The target is an ESAT-6-like protein from Propionibacteriaceae.

Target sequence: MSDKSVDRAAMHKATQQIEAKHQQIHQLQTRLQGQMTDLASRWHGNASTAFQQGYGQFDTEFEKVKQGLDKIHTSLVETLREYGAREEENQATANQIAGLIG

Starting minibinder: NKSFFKRKFHKNISRLSRKMSFLISILEKVIDSDDDDDDDGDDDDDTVEEPYKVLEIIEEIYEELKKI

This is the structural model for those sequences.
């Protein structure tokens, strides 16, 4: 059981780190979107058009990275929930044995 | 499984990095071609700052993605 409680602590920390990173890159994405709006209002020409098209593709890929972090986060949370359910079951069994021994 | 999700995530990161490098390349060329003589006239908080601000944010994103 001690190996599993160490694994759960590490997974819980990883869950927190992934959530913090998702927030960080989301905030950066939001800032970039604002600056791109400002830039597009002032910068024109063929280079600006190519840049805006490239930014659209960049933003699409950025969303995929965010979705990837969400999937990893969900998988870790589900794994932690599974460990918690097994721990409750083991505790109930241990309590039953302790009651019999008395 | 974890290996599949990690491999797909790294593939997405690689695609994002390439598009980021493309955007940086365009911005640096624009900044270099606007490297004109400084006319020390009025300092007017002008439109030129937007490319530098965009470049700063893209570079910050690049650094954060490296940490992943």
């Amino acid at each position: 059981m001690s190996d599993k409680s160490v694994d759960r602590a590490a997974m819980h920390k990883a869950t927190q780190q992934i959530e913090a990173k998702h927030q960080q890159i989301h905030q950066l994405q939001t800032r970039l979107q604002g600056q791109m709006t400002d830039l597009a209002s002032r910068w024109h020409g063929n280079a600006s058009t190519a840049f805006q098209q490239g930014y659209g593709q960049f933003d699409t890929e950025f969303e995929k990275v965010k979705q990837g972090l969400d999937k990893i986060h969900t998988s870790l949370v589900e794994t932690l929930r599974e460990y918690g359910a097994r721990e409750e079951e083991n505790q109930a069994t241990a309590n039953q044995i302790a009651g019999l021994i008395g | 499984n974890k290996s599949f999700f990690k491999r797909k995530f790294h593939k997405n990161i690689s695609r994002l990095s390439r598009k980021m490098s493309f955007l940086i390349s365009i911005l640096e060329k624009v900044i270099d071609s606007d490297d004109d003589d400084d006319d020390d006239g009025d300092d007017d908080d002008d439109t030129v700052e937007e490319p530098y601000k965009v470049l700063e944010i893209i570079e910050e994103i690049y650094e954060e993605l490296k940490k992943i």

All structures and binding outcomes described here are computed predictions, not measurements.

## Candidate 1

Q: Does mutating the binder from K to Q at position 8 and D to L at position 46 hurt binding? K8 sits near the target's like-charged K71, while D46 has no steady contact.

A: Yes, predicted binding suffers, and the starting design remains the parent, the one that receives the next mutations. The candidate has no reliable bound pose, so the cause is unclear.

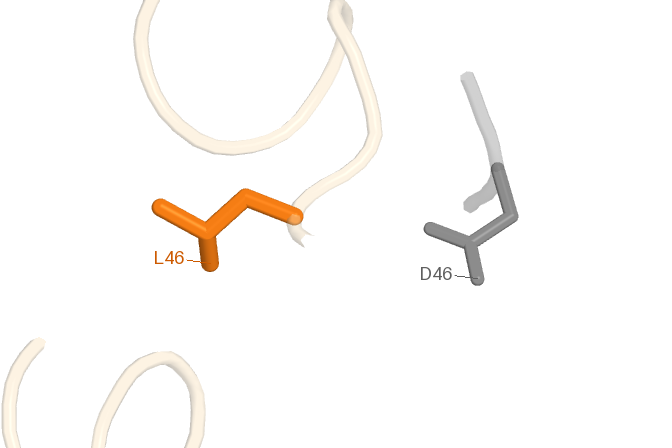
D to L at position 46, overlaid on the parent's pose, with the old side chain gray, the new one orange and no target residue (otherwise blue) close enough to draw. Throughout, dashed lines are the polar contacts of just the one model drawn; the discussion ignores those that don't recur across predictions.

## Candidate 2

Q: How do F to K at position 9 and K to Y at position 19 affect binding? F9 rests on the target's V65, G68, L69 and I72. K19 hydrogen-bonds to target Q57 and lies along F58 and E61.

A: Predicted binding weakens, and the parent stays. No convincing pose emerges, but placing a charge against a nonpolar patch could be costly, as could losing the hydrogen bond.

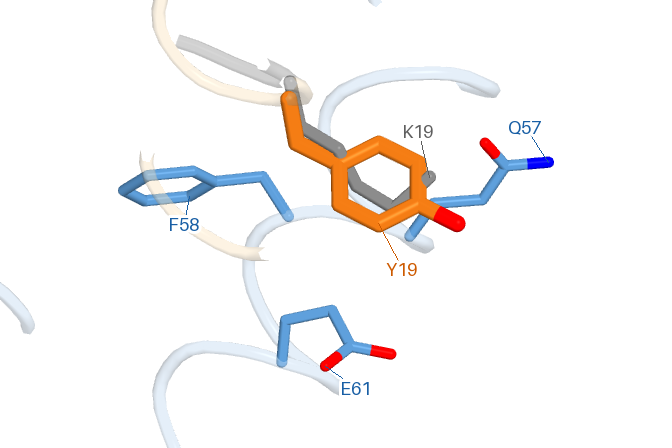
K to Y at position 19, beside target Q57, F58 and E61.

## Candidate 3

Q: Does the binder gain or lose affinity with K to D at position 8 and E to F at position 64? K8 neighbors target K71, while E64 forms a salt bridge with target K21 and touches L28.

A: It loses a great deal of predicted affinity, cannot be placed reliably and is dropped. Aspartate should suit the nearby lysine, so the lost salt bridge is the likelier cause, though neither mutation is tested alone.

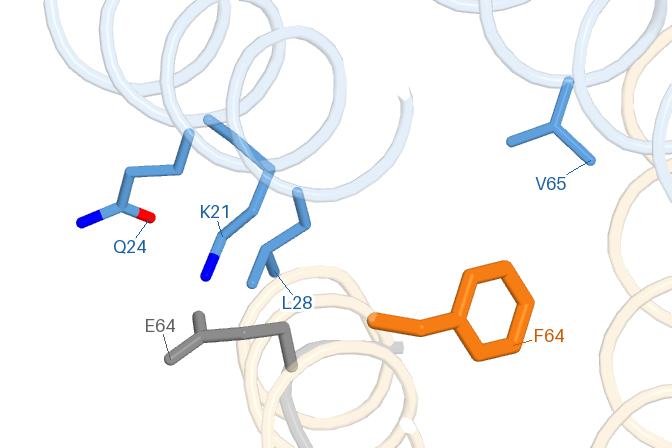
E to F at position 64, overlaid on the parent's pose near target K21, Q24, L28 and V65.

## Candidate 4

Q: Would L to M at position 23 mature affinity? This first-helix leucine nestles among the target's F51, G54, Y55 and F58.

A: No, predicted affinity stays about flat, and the parent is kept. Methionine meets the same residues, suggesting that either nonpolar side chain fits this aromatic patch.

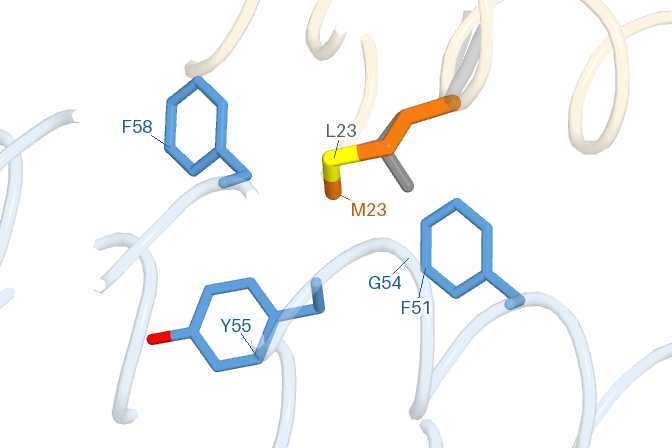
L to M at position 23, among target F51, G54, Y55 and F58.

## Candidate 5

Q: Before L to P at position 65 goes on an order sheet, does it hurt binding? L65, in the binder's second helix, only grazes target V65.

A: Yes, predicted binding suffers badly, with no dependable pose, and the mutation is discarded. Proline lacks a backbone hydrogen-bond donor and probably disrupts the helix.

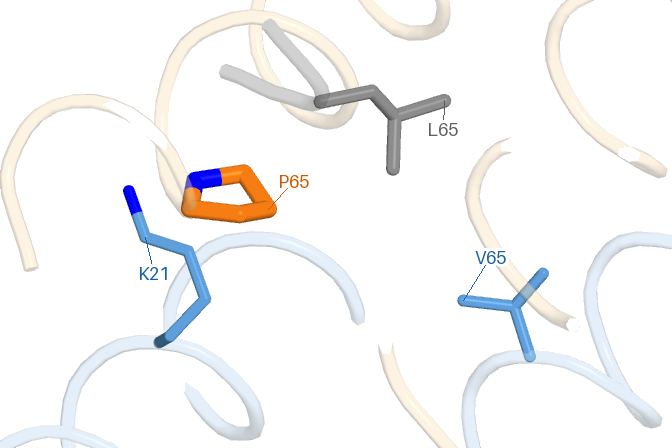
L to P at position 65, overlaid on the parent's pose near target K21 and V65.

## Candidate 6

Q: What is the impact of L to I at position 16 with I to S at position 61? L16 touches the target's F58, E61, F62 and V65, and I61 touches its L28 and F62.

A: Computed binding strength falls, so the parent stays. The pose is uncertain. Serine may give up nonpolar packing, and isoleucine, which branches near the backbone, may fit position 16 poorly.

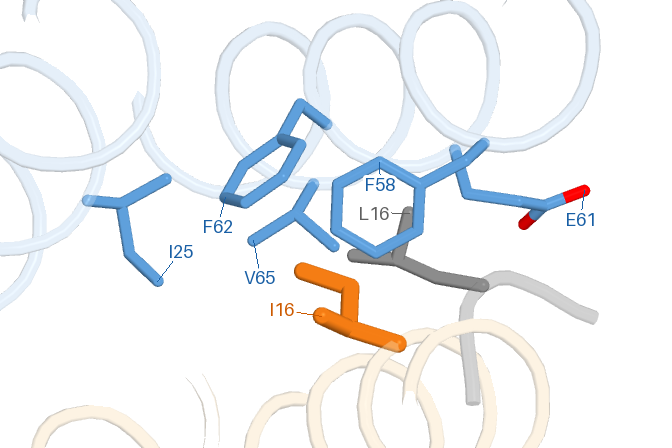
L to I at position 16, with target I25, F58, E61, F62 and V65.

## Candidate 7

Q: Is affinity gained or lost with V to F at position 30 and I to V at position 68? V30 leans on the target's loop residue W43, and I68, at the binder's tail, on target K21.

A: Neither: predicted affinity is essentially unchanged, and the pair is not kept. Both contacts persist, and binder F5 picks up target K71. These peripheral positions seem to tolerate changes in size.

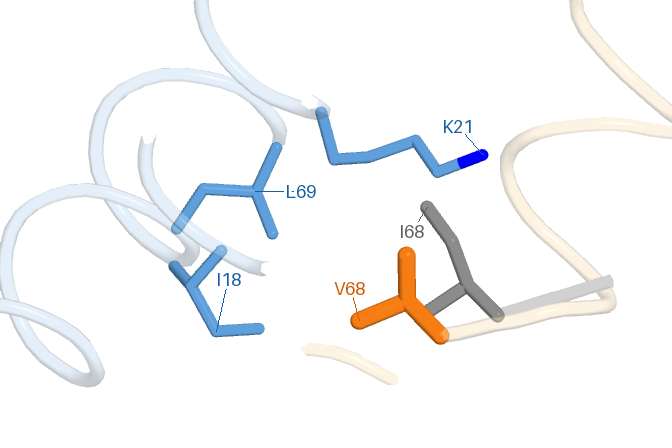
I to V at position 68, near target I18, K21 and L69.

## Candidate 8

Q: Do F to N at position 9 and L to F at position 16 count as affinity-maturing? F9 covers the target's V65, G68, L69 and I72, next to L16 on target F58, E61, F62 and V65.

A: No, they erode predicted affinity, and the parent stands. Without a trustworthy pose, crowding by the larger ring at 16 and a poor fit for polar asparagine at 9 are both only guesses.

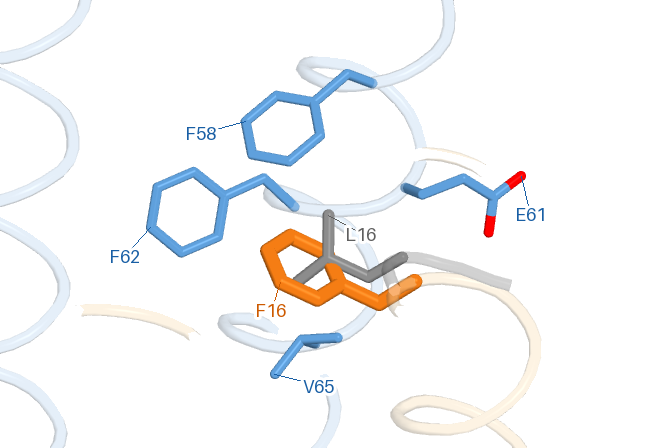
L to F at position 16, facing target F58, E61, F62 and V65.

## Candidate 9

Q: Is there any harm in V to I at position 54 and I to T at position 57? V54 contacts the target's Q35 and M36, and I57 its R31, L32 and Q35.

A: No, the pair is predicted to be essentially neutral, and the parent stays. I54 additionally reaches target L39. T57 keeps L32, loses R31 and hydrogen-bonds to Q35, while binder K53 loses contact with that glutamine. The gains and losses may cancel.

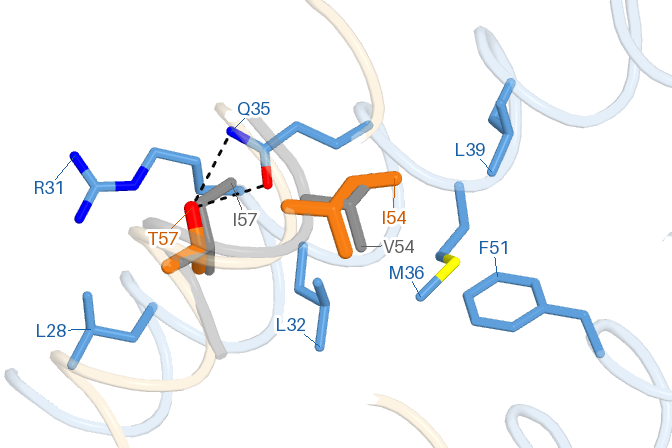
V to I at position 54 and I to T at position 57, with target residues including R31, L32, Q35, M36 and L39.

## Candidate 10

Q: What does E to W at position 60 do to binding strength? E60 lies against target L28 and forms a salt bridge with R31.

A: Modelled binding weakens, and the glutamate is kept. No clear pose results, but tryptophan cannot replace the charge pairing, and its bulk may be hard to accommodate.

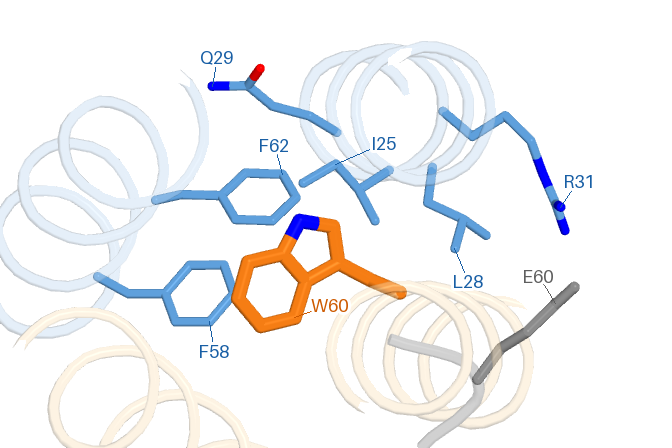
E to W at position 60, overlaid on the parent's pose near target residues including L28 and R31.

## Candidate 11

Q: Does T to I at position 47 raise or lower affinity? T47, early in the second helix, just brushes target R42.

A: It raises predicted affinity, and this candidate becomes the parent. I47 now sits against R42, although binder E50 loses contact with target D38. Isoleucine probably makes a better partner for the nonpolar stem of the arginine.

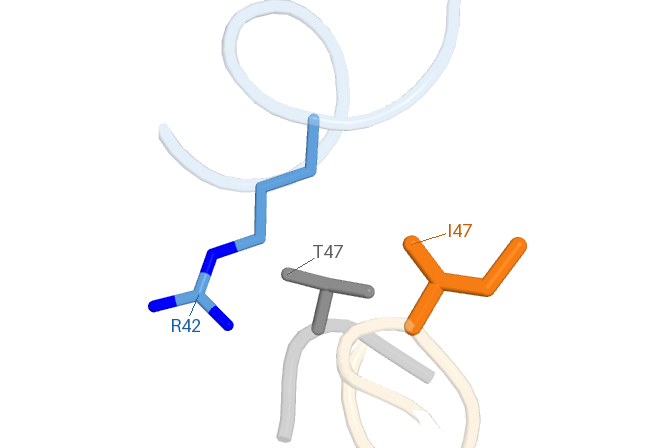
T to I at position 47, beside target R42.

## Candidate 12

Q: Would L to Y at position 27 with V to H at position 54 improve affinity? L27 touches target F51, and V54 touches target Q35 and M36.

A: No, predicted affinity drops sharply, and neither mutation is kept. With no credible pose to inspect, one plausible explanation is that larger, more polar rings fit these snug sites poorly.

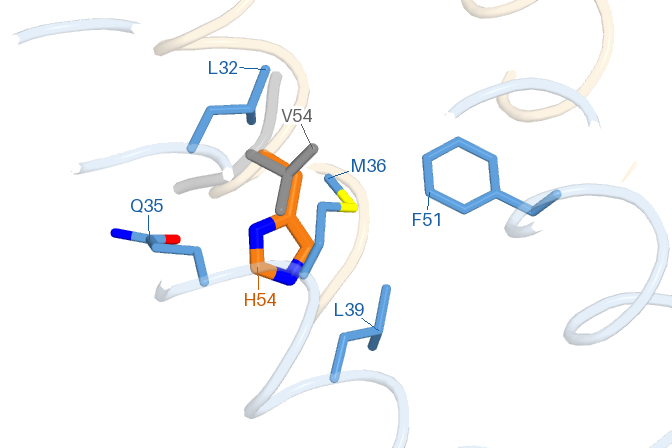
V to H at position 54, among target L32, Q35, M36, L39 and F51.

## Candidate 13

Q: Do L to I at position 16 and M to Y at position 20 hurt binding? Both old residues contact the target's F58, and L16 also meets its E61, F62 and V65.

A: Yes, computed binding suffers greatly, so the parent stays. The pose is unresolved, but the altered branching and added ring may crowd F58. Isoleucine at 16 again comes with another mutation, leaving its own effect unknown.

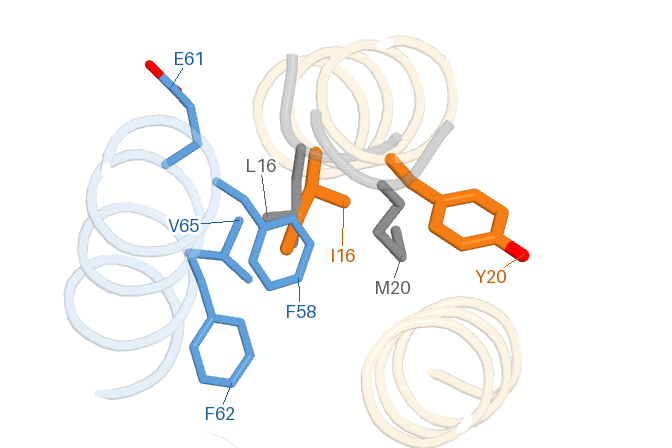
L to I at position 16 and M to Y at position 20, with target F58, E61, F62 and V65.

## Candidate 14

Q: How does I to V at position 61 change binding strength? I61 rests against the target's L28 and F62.

A: Predicted strength decreases, and isoleucine stays. Valine keeps both partners, while binder L65 gains target I25 and binder E64 loses a hydrogen bond to target Q24. The shorter side chain likely fills the site less well, consistent with the serine in candidate 6.

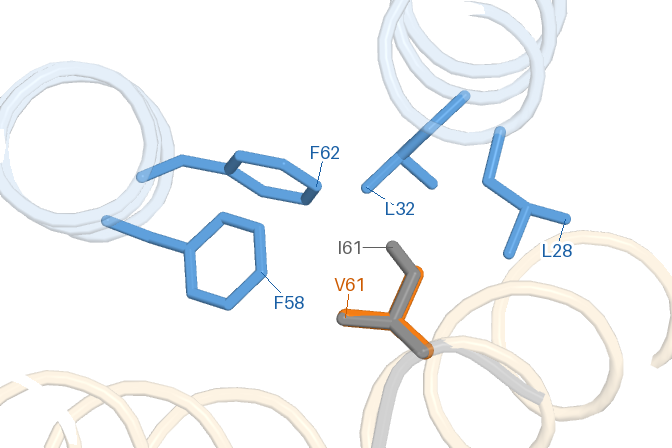
I to V at position 61, among target L28, L32, F58 and F62.

## Candidate 15

Q: Does affinity rise or fall with L to W at position 65 and K to W at position 67? L65 skims target I25 and V65, and K67 only just reaches target K21.

A: Predicted affinity falls steeply, and the parent is retained. The candidate finds no settled pose. The bulky rings may clash with the target or disturb the binder's own helix packing.

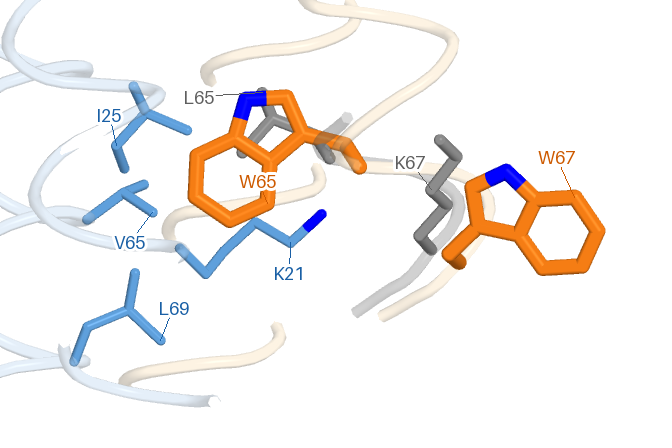
L to W at position 65 and K to W at position 67, near target K21, I25, V65 and L69.

## Candidate 16

Q: Are F to T at position 9 and I to T at position 57 affinity-maturing? F9 lies across the target's V65, G68, L69 and I72, and I57 across its R31, L32 and Q35.

A: Yes, predicted affinity improves greatly, making this the new parent. T9 only grazes the old patch, while T57 keeps L32 and hydrogen-bonds to Q35. Binder F5, E50 and I61 gain contacts with target K71, D38 and L32, respectively.

Removing the large ring may let the helices settle more favorably. However, T57 made the same hydrogen bond in the neutral candidate 9, in different company, and neither threonine is tested alone, so the credit belongs to the pair.

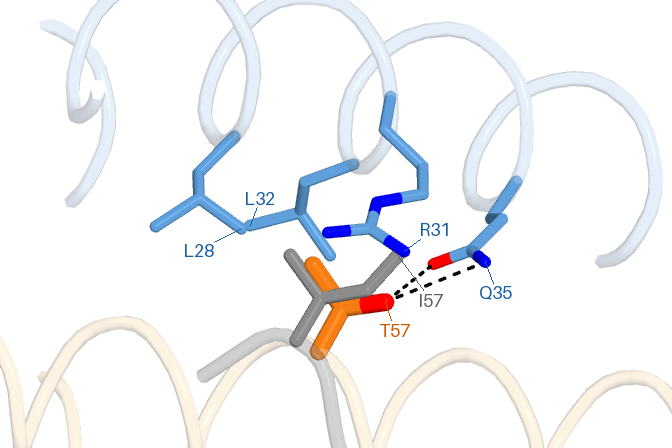
I to T at position 57, with target L28, R31, L32 and Q35.

## Candidate 17

Q: Would binding suffer from L to A at position 16 and L to M at position 23? L16 now touches target F58, E61 and F62, and L23 touches target F51, G54, Y55 and F58.

A: No, predicted binding actually improves, and both mutations are kept. A16 retains only F58, while M23 keeps the leucine's partners. Binder N12 gains a hydrogen bond to target E61, and binder T9 and F22 settle onto target V65 and A50, though binder V54 loses target M36.

Alanine may let the first helix sit closer. M23 alone was neutral in an earlier parent, which hints at a role for A16 without excluding a joint effect.

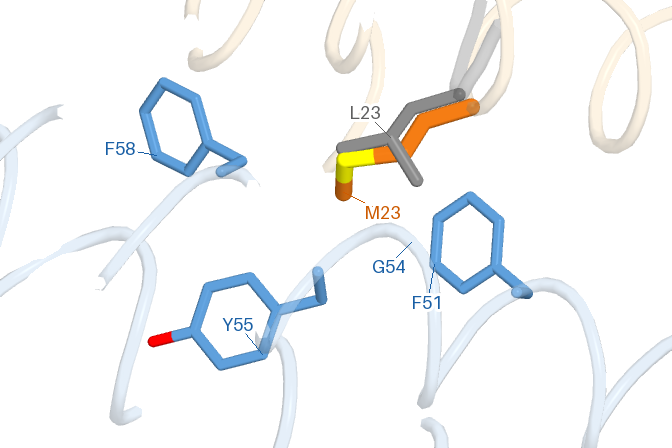
L to M at position 23, against target F51, G54, Y55 and F58.

## What this target wants

Candidate 17 is the best design overall, with a confidently modelled interface and far better predicted binding than the start. It carries F to T at position 9, L to A at 16, L to M at 23, T to I at 47 and I to T at 57.

Final sequence: NKSFFKRKTHKNISRASRKMSFMISILEKVIDSDDDDDDDGDDDDDIVEEPYKVLETIEEIYEELKKI

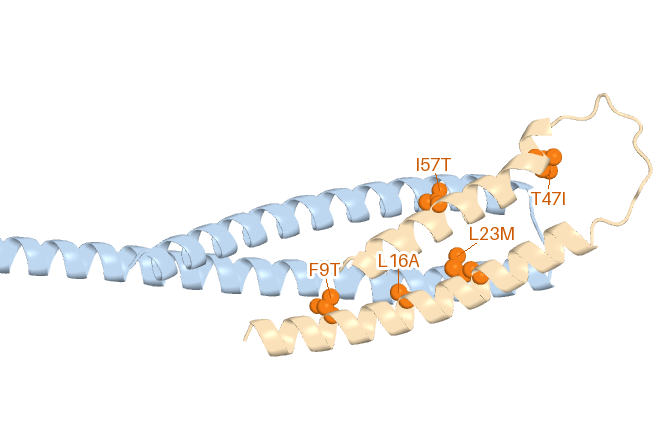
The final complex, with the target pale blue, the binder pale orange and side chains that differ from the start as orange spheres.

The predictions favor two helices presenting a mostly nonpolar face. On the first, binder M20, L27 and either leucine or methionine at 23 cover the target's aromatic patch of F51, Y55 and F58. On the second, isoleucine beats valine at 61, against target L28 and F62, and beats threonine at 47, against target R42. Small side chains, threonine at 9 and alanine at 16, are favored in the combinations tried, even though they touch less of the target themselves.

Around this core, the favored design has matched polar partners. Binder E60 and E64 form salt bridges with target R31 and K21, and binder N12, K19 and T57 hydrogen-bond to target E61, Q57 and Q35.

The predictions argue against proline at 65, shrinking position 61 and trading the salt-bridging glutamates for aromatics. They also disfavor large rings at 16, 19, 20, 27, 54, 65 and 67, although that evidence, like the evidence at 64, comes only from paired mutations.